Editing a nanobody against a virulence factor domain

The target was a virulence factor domain-containing protein from Alphaproteobacteria.

Target sequence: MQVTIIYWRDIPSQVVSGTGRKKSKIMLSDRFQEAIDMAAMRDKSHESSDYLEGWRKENLSEFDETAEDITASVASGLEAKFDDELLRSFVTNGGWETR

Starting nanobody, numbered sequentially along the chain like the target: QVQLVESGGGLAQAGGSLRLSCAASGRISSNYYMAWFRQPPGKEREFVAAGRWSRGRTYYADSVKGRFTISRDNAKNTVYLQMNSLKPEDTAVYYCAATKGPAVVFSDLYDYWGQGTQVTVSS

Co-folded model of the target and the binder:
């Protein structure tokens, strides 16, 4: 089972797993979506090319679990890892973990 | 469930203009993103433009920035792509797409697709 995390720069946005009709997708909570918007505005990445270039996929190792279980587990881990303080630090750094 | 139908394609001269329409039926909420993709002859489908259904920023691929404009008419439940200063490189089948959630350039994340409309630009 392939799991993919969708990021804008280093801020996660969505978790996707599976393929075709067995695909599972979880959009992370609104605070992540707002953080991406805020980071893009602070870094003056509102120009189309800079914003679009920030989107990326990260593929994780294969798993034995169902697509829905894996997607939920990965999303839950991201929600826990990115507390408000950590997420705010990424926002002030233009969406990057370090720069 | 959302259904999308494109129209307005056709033949244009280089430097000319066309306006594509994407009529949506079904439930479109404020958190939907609408996008245009295109597939040039013999090439992979590529991102053109996107915007949120309700309101917000619009985004464009570099190849069309300044020439194409995405817009919306809520009363007609329709999204438009105004294409100005057309070039032969703009020749492609243009697709309207929609998904719930943030706009991304990845076509495999879009849940709903129209049938496509052909745009041909001659020099």
């Amino acid at each position: 089972m392939q799991v993919t995390i969708i990021y804008w720069r280093d801020i996660p946005s969505q978790v996707v797993s599976g393929t075709g009709r067995k695909k599972s997708k979880i959009m992370l909570s609104d605070r992540f979506q707002e953080a991406i918007d805020m980071a893009a505005m602070r870094d003056k990445s509102h120009e189309s090319s800079d914003y679009l270039e920030g989107w990326r996929k990260e593929n994780l190792s294969e798993f034995d679990e169902t697509a829905e279980d894996i997607t939920a587990s990965v999303a839950s881990g991201l929600e826990a890892k990115f507390d408000d303080e950590l997420l705010r630090s990424f926002v002030t750094n233009g969406g990057w973990e370090t720069r | 469930q959302v259904q999308l139908v494109e129209s307005g394609g056709g033949l244009a001269q280089a430097g000319g203009s066309l306006r594509l329409s994407c009529a949506a039926s079904g439930r479109i909420s404020s958190n939907y993103y609408m996008a245009w993709f295109r597939q040039p002859p013999g090439k992979e489908r590529e991102f053109v433009a996107a915007g949120r259904w309700s309101r917000g920023r619009t985004y464009y691929a570099d190849s069309v920035k300044g020439r194409f404009t995405i817009s919306r008419d809520n009363a007609k439940n329709t999204v438009y792509l105004q294409m100005n200063s057309l070039k032969p490189e703009d020749t492609a089948v243009y697709y309207c797409a929609a998904t719930k959630g943030p706009a991304v350039v990845f076509s495999d994340l879009y849940d709903y697709w129209g049938q496509g409309t052909q745009v041909t630009v001659s020099s």

All structures and binding effects here were computed rather than measured, and could be mistaken.

The first mutant was Tyr59His+Phe106Leu, and its predicted interface was less stable than that of the starting design, our initial reference. The binder's Tyr59, in CDR2, had rested on the target's helical Tyr51, while Phe106, in CDR3, had covered the target's strand residues Trp55, Arg56 and Lys57. The mutant could not be placed reliably on the target. Both replacements were smaller and may have given up useful packing, but their effects could not be separated.

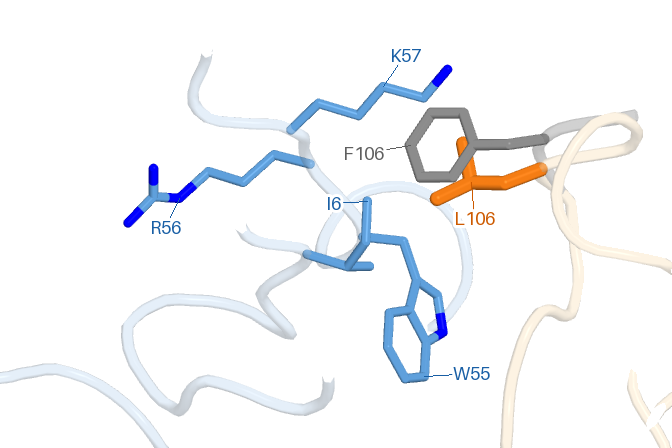
Phe106Leu beside the target's Ile6, Trp55, Arg56 and Lys57, with the old side chain in gray, the new one in orange and target residues in blue. The close-ups each come from a single predicted structure, whose polar contacts are dashed; the text goes by what most predictions agree on, which may be fewer bonds.

With Ala103Val, in CDR3, predicted affinity went up. Alanine had made no consistent contact, and valine only grazed the target's Trp55. So light a touch explained little, though a branched side chain may also have steadied the loop by restricting its backbone. This mutant became the reference.

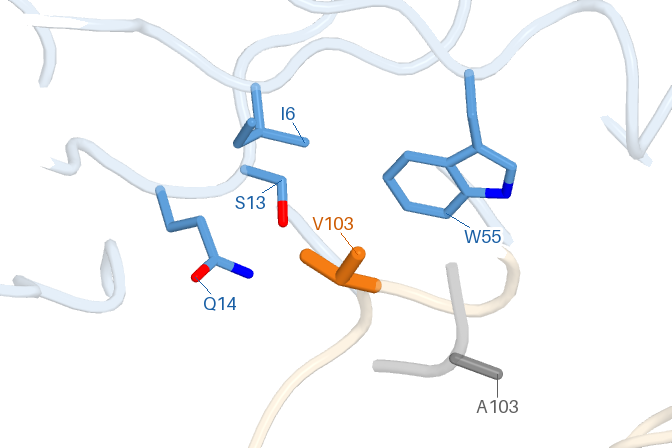
Ala103Val with the target's Ile6, Ser13, Gln14 and Trp55.

Tyr33Leu+Leu109Tyr seemed, in the models, to disfavor complex formation. The binder's position 33, in CDR1, had no lasting contact with either side chain. In CDR3, Leu109 had packed against the target's Ile6 and Val16 and made a backbone hydrogen bond to its Lys25. Tyrosine kept all of this and also reached Lys57, so the contacts did not explain the decline. The ring may have been too bulky, or Tyr33 may have mattered within the nanobody.

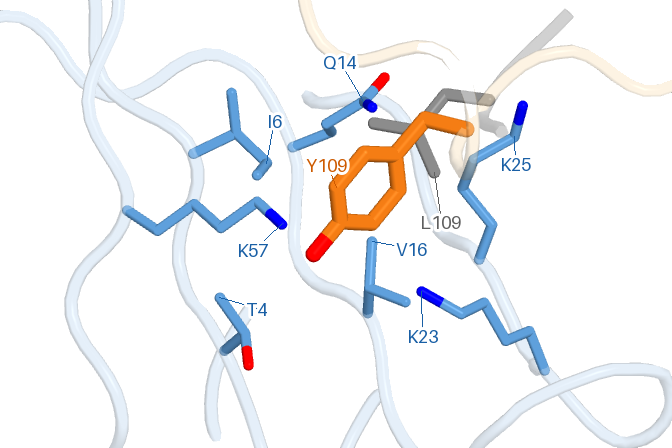
Leu109Tyr among target residues including Ile6, Val16, Lys25 and Lys57.

The modelled interaction of Phe106Asn was far weaker than the reference's. A small polar amide replaced the ring that had lain across the target's Trp55, Arg56 and Lys57, and no dependable pose emerged. Tryptophan and the long aliphatic stems of arginine and lysine offer a good surface for an aromatic ring, and asparagine probably could not cover it. As a lone edit, this pointed directly to the importance of Phe106.

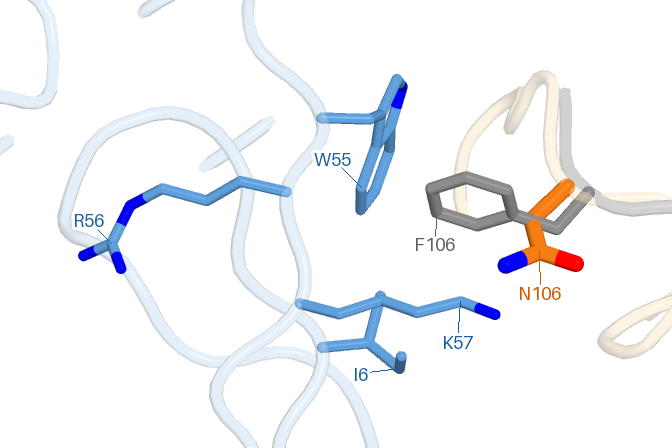
Phe106Asn with the target's Ile6, Trp55, Arg56 and Lys57.

Gly101Glu+Asp108Tyr, both in CDR3, was predicted to reduce affinity sharply. The binder's Gly101 had just brushed the target's Met27, and Asp108 had formed a salt bridge with the target's Lys57. The mutant's position on the target was uncertain. One edit put a long charged side chain where there had been none, and the other removed an acid from a lysine-rich patch, so either could have been responsible.

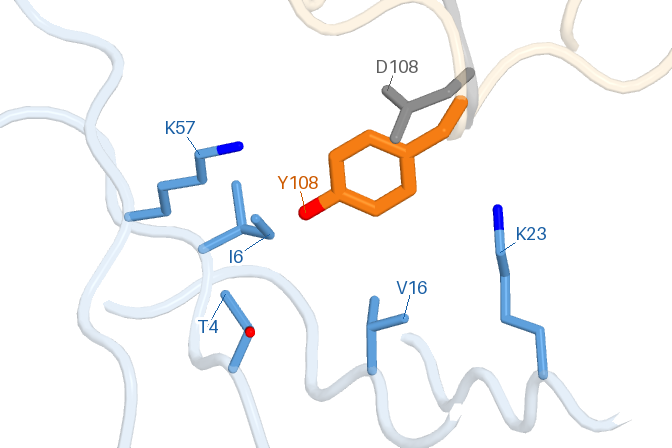
Asp108Tyr near target residues including Val16, Lys23 and Lys57.

After Arg55Lys, in CDR2, the modelled interface was about as stable as before. Neither side chain held a contact with the target, and the positive charge was conserved, which fit the lack of effect. The reference kept its arginine.

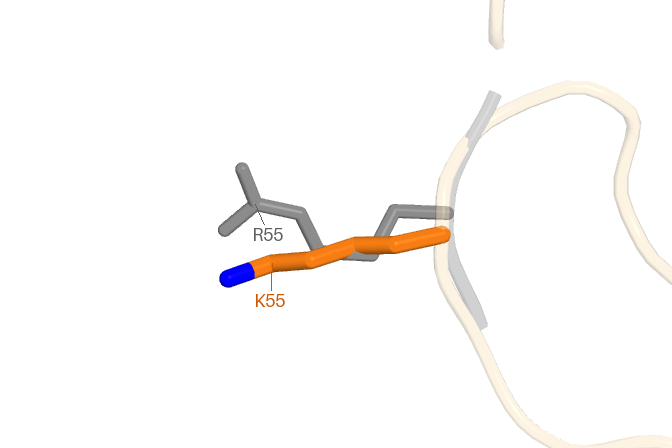
Arg55Lys with the old binder laid onto the new pose and no target residue near enough to draw.

For Pro102Thr+Leu109Phe, predicted affinity fell steeply. The binder's Pro102, in CDR3, had nestled against the target's Met27, Gln33 and Trp55, while Leu109 had sat on the target's Ile6 and Val16. No trustworthy pose was found for the mutant. Threonine brought polarity to a largely nonpolar pocket, and phenylalanine was another ring at 109, but the pair left open which did the damage.

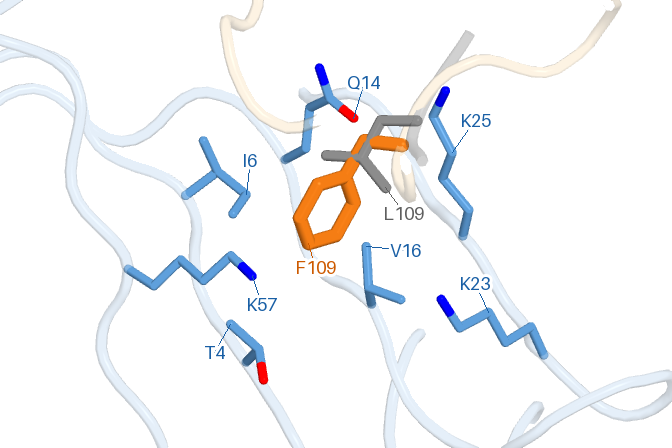
Leu109Phe among target residues including Ile6, Gln14, Val16 and Lys25.

Relative to the reference, Asp108Glu+Leu109Val was predicted to favor complex formation. Glu108 kept the salt bridge with the target's Lys57 and regained a backbone hydrogen bond to Lys23 that the starting design had shown. Val109 kept its backbone bond to the target's Lys25 and packed on Ile6 and Gln14 instead of Ile6 and Val16. A longer acid next to a smaller hydrophobe may have let the loop settle better against the strands.

Elsewhere, the binder's Arg57 hydrogen-bonded to the backbone of the target's His46, and Tyr59 reached the target's Leu52. The framework's Asp62 left the target's Ser49 and came near the like charge of Glu53. Both edits were carried forward.

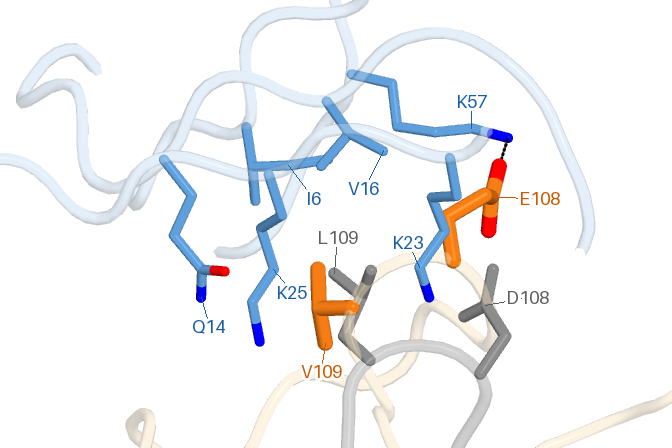
Asp108Glu+Leu109Val with the target's Ile6, Gln14, Val16, Lys23, Lys25 and Lys57.

Pro102Ile+Val103Thr lost predicted strength against the new reference. Where proline had touched the target's Met27 and Trp55, Ile102 packed on Gln33, Ile36 and Trp55 and made a backbone hydrogen bond to Tyr51. Thr103 gave up valine's backbone bond to the target's Trp55, packing against that residue and hydrogen-bonding to Gln14.

Nearby, the binder's Val104 lost the target's Trp55, and Val105 moved from Leu52 onto Trp55. The bond from the binder's Arg57 to the target's His46 also vanished. The new contacts apparently did not pay for this rearrangement of the loop.

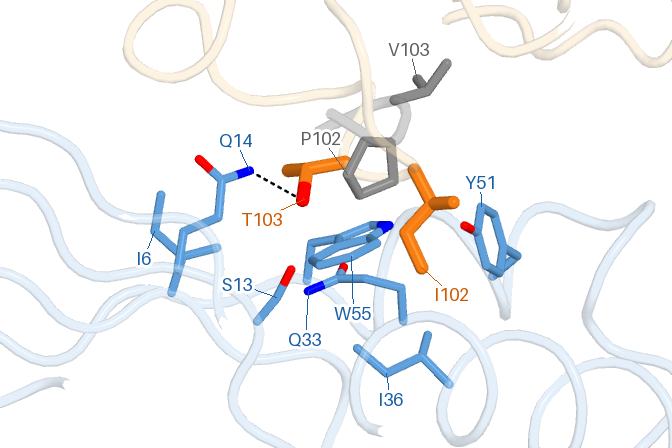
Pro102Ile+Val103Thr with target residues including Gln14, Gln33, Ile36, Tyr51 and Trp55.

Gly101Ser was a strongly affinity-reducing change in the predictions. Glycine had only skimmed the target's Met27, yet with serine the complex had no well-defined pose. Glycine fits tight spaces and adopts backbone angles that other residues resist, and the loop may have needed either property. That would also fit the earlier result with glutamate here.

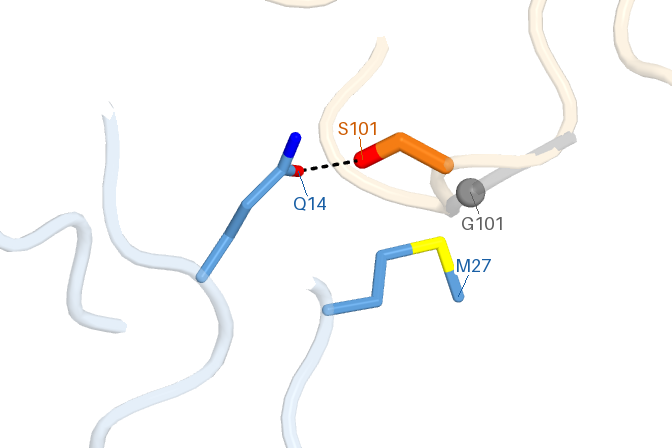
Gly101Ser beside the target's Gln14 and Met27.

The predicted interface after Tyr33Asn+Pro102Leu was far more stable. The binder's position 33 still made no regular contact. Leu102 traded proline's contact with the target's Met27 for the helical Gln33 and Ile36 while holding on to Trp55, and Val103 added a backbone hydrogen bond to the target's Tyr51. In CDR2, Arg52 and Arg55 formed salt bridges with the target's Asp37, although Arg57 lost its bond to His46.

Leucine plausibly filled the space between helix and strand better than proline, while the smaller Asn33 may have made room for neighboring side chains. Neither was tested alone, and both went into the new reference.

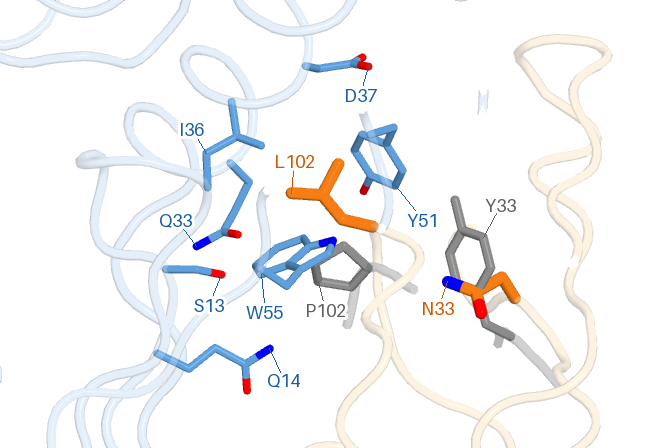
Tyr33Asn+Pro102Leu with target residues including Gln33, Ile36, Asp37, Tyr51 and Trp55.

With Val103Leu, predicted affinity dropped a long way. Leucine kept valine's backbone hydrogen bonds to the target's Tyr51 and Trp55 and even added packing on Tyr51, so the contacts did not account for the loss. Since valine had also beaten alanine, the position may need a compact, nonpolar side chain that branches close to the backbone.

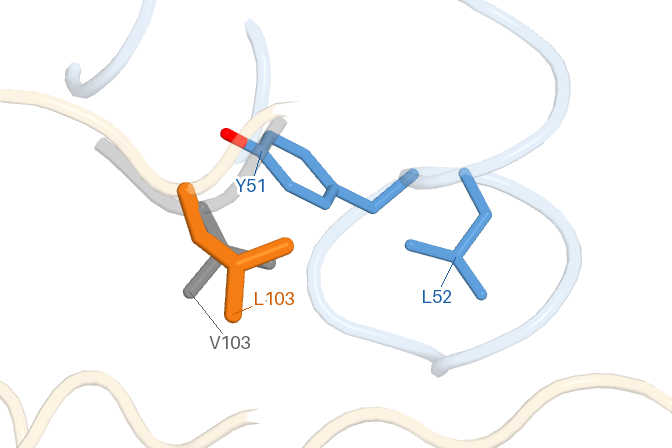
Val103Leu next to the target's Tyr51 and Leu52.

Arg52Gln+Lys100Tyr seemed to leave predicted complex formation unaffected. Gln52 lost arginine's salt bridge and only grazed the target's Asp37 and Tyr51. In CDR3, Tyr100 brushed the target's Met27 as lightly as lysine had, and the binder's Tyr60 gained a backbone hydrogen bond to the target's Ser48. The lost bridge may have been dispensable with Arg55 still on Asp37, or other changes may have offset it. Neither edit was kept.

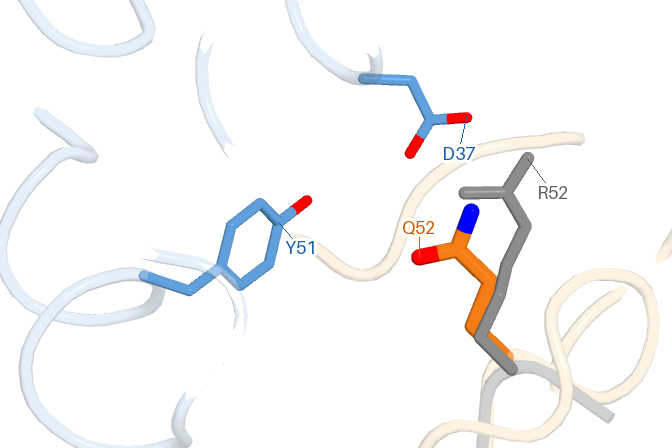
Arg52Gln beside the target's Asp37 and Tyr51.

Tyr59Phe roughly kept the computed strength of the reference. Phenylalanine packed on the target's Tyr51 and Leu52 as tyrosine had and also touched Ser48, to which the binder's Tyr60 again made a backbone hydrogen bond. The ring, rather than its hydroxyl, appeared to do the work here. The reference stayed as it was.

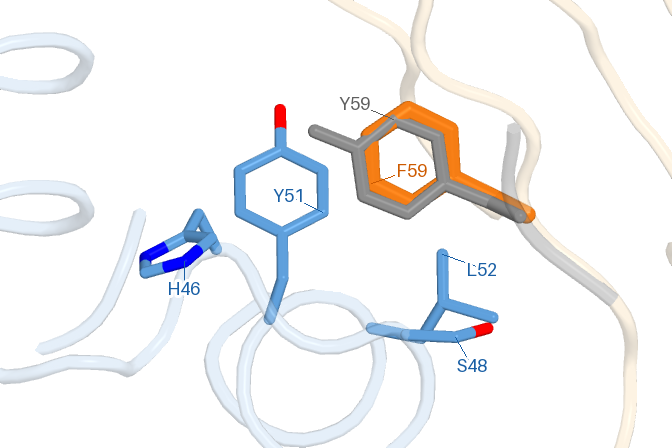
Tyr59Phe with the target's His46, Ser48, Tyr51 and Leu52.

Leu102Thr+Val109Leu was an affinity-reducing change in the models. Thr102 kept the target's Ile36 and Trp55 but lost Gln33, and it hydrogen-bonded to Asp37 and Tyr51. Leu109 added the target's Ile6 to valine's packing on Gln14 and retained the backbone bond to Lys25. The binder's Arg55 gained packing on the target's Asp37 and Met41, and Tyr60 bonded to Ser48, while Tyr59 lost Leu52.

Burying a hydroxyl costs its interactions with water, so threonine's hydrogen bonds may have been worth less than leucine's packing. The return to leucine at 109 could also have contributed, and the mutant was set aside.

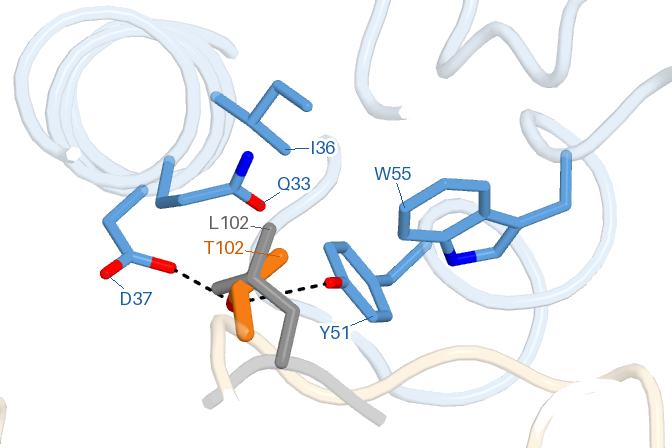
Leu102Thr with the target's Gln33, Ile36, Asp37, Tyr51 and Trp55.

After Thr99Ser, in CDR3, the predicted interface was about as stable as before. Threonine had hydrogen-bonded to the target's Lys25 in the starting design but by now only skimmed it, as did serine. The missing methyl group apparently mattered little, and the edit was not kept.

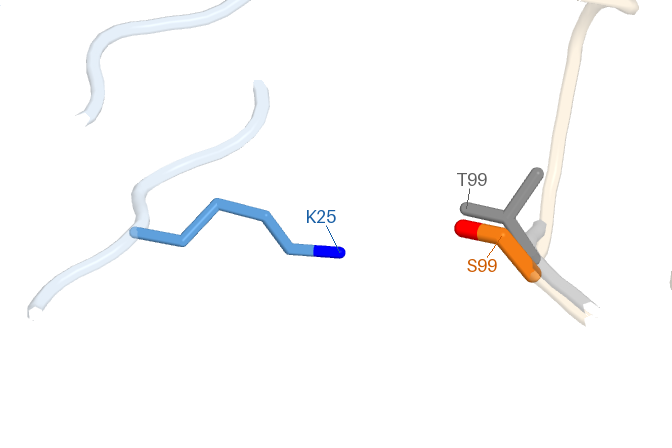
Thr99Ser beside the target's Lys25.

The best design overall carried Tyr33Asn+Pro102Leu+Ala103Val+Asp108Glu+Leu109Val. It was predicted to bind far better than the starting nanobody, with a confidently modelled interface.

Final sequence: QVQLVESGGGLAQAGGSLRLSCAASGRISSNYNMAWFRQPPGKEREFVAAGRWSRGRTYYADSVKGRFTISRDNAKNTVYLQMNSLKPEDTAVYYCAATKGLVVVFSEVYDYWGQGTQVTVSS

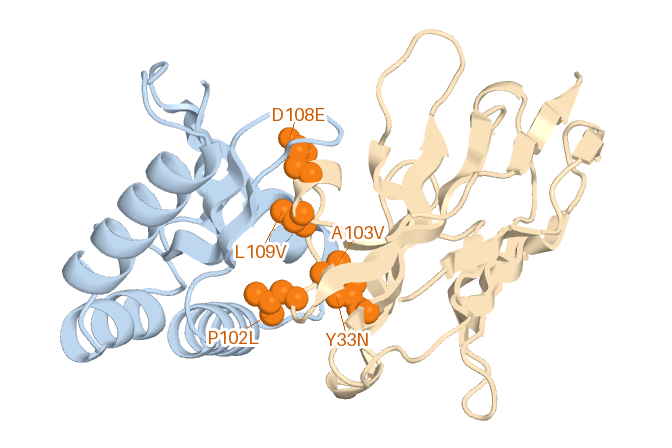
The final complex, with the target in pale blue, the binder in pale orange and side chains that differ from the start as orange spheres.

Against this target, the predictions favored a hydrophobic CDR3 gathered around the target's Trp55. On the binder, that meant leucine at 102 reaching the target's Gln33 and Ile36, valine at 103 with its backbone bonded to Tyr51 and Trp55, valines at 104 and 105 packed on Trp55, and phenylalanine at 106 across Ile6, Trp55, Arg56 and Lys57. Single edits gave the clearest support for Gly101, Val103 and Phe106, whereas Leu102 arrived together with Asn33.

Around that core, the models favored complementary charges: the binder's Glu108 and Asp111 against the target's Lys57 and Lys25, and CDR2 arginines against its Asp37, though Arg52 looked replaceable. A compact valine suited 109, with its backbone bonded to the target's Lys25. Either tyrosine or phenylalanine served at 59, which shared the target's Leu52 with the framework's Phe47.

The predictions argued most strongly against a side chain at 101, leucine at 103 and a small polar residue at 106. Threonine at 102 or 103, rings at 109 and loss of the acid at 108 also looked unfavorable, but were only seen in paired edits. Extra contacts alone were a poor guide, since several mutants gained them and still lost predicted affinity.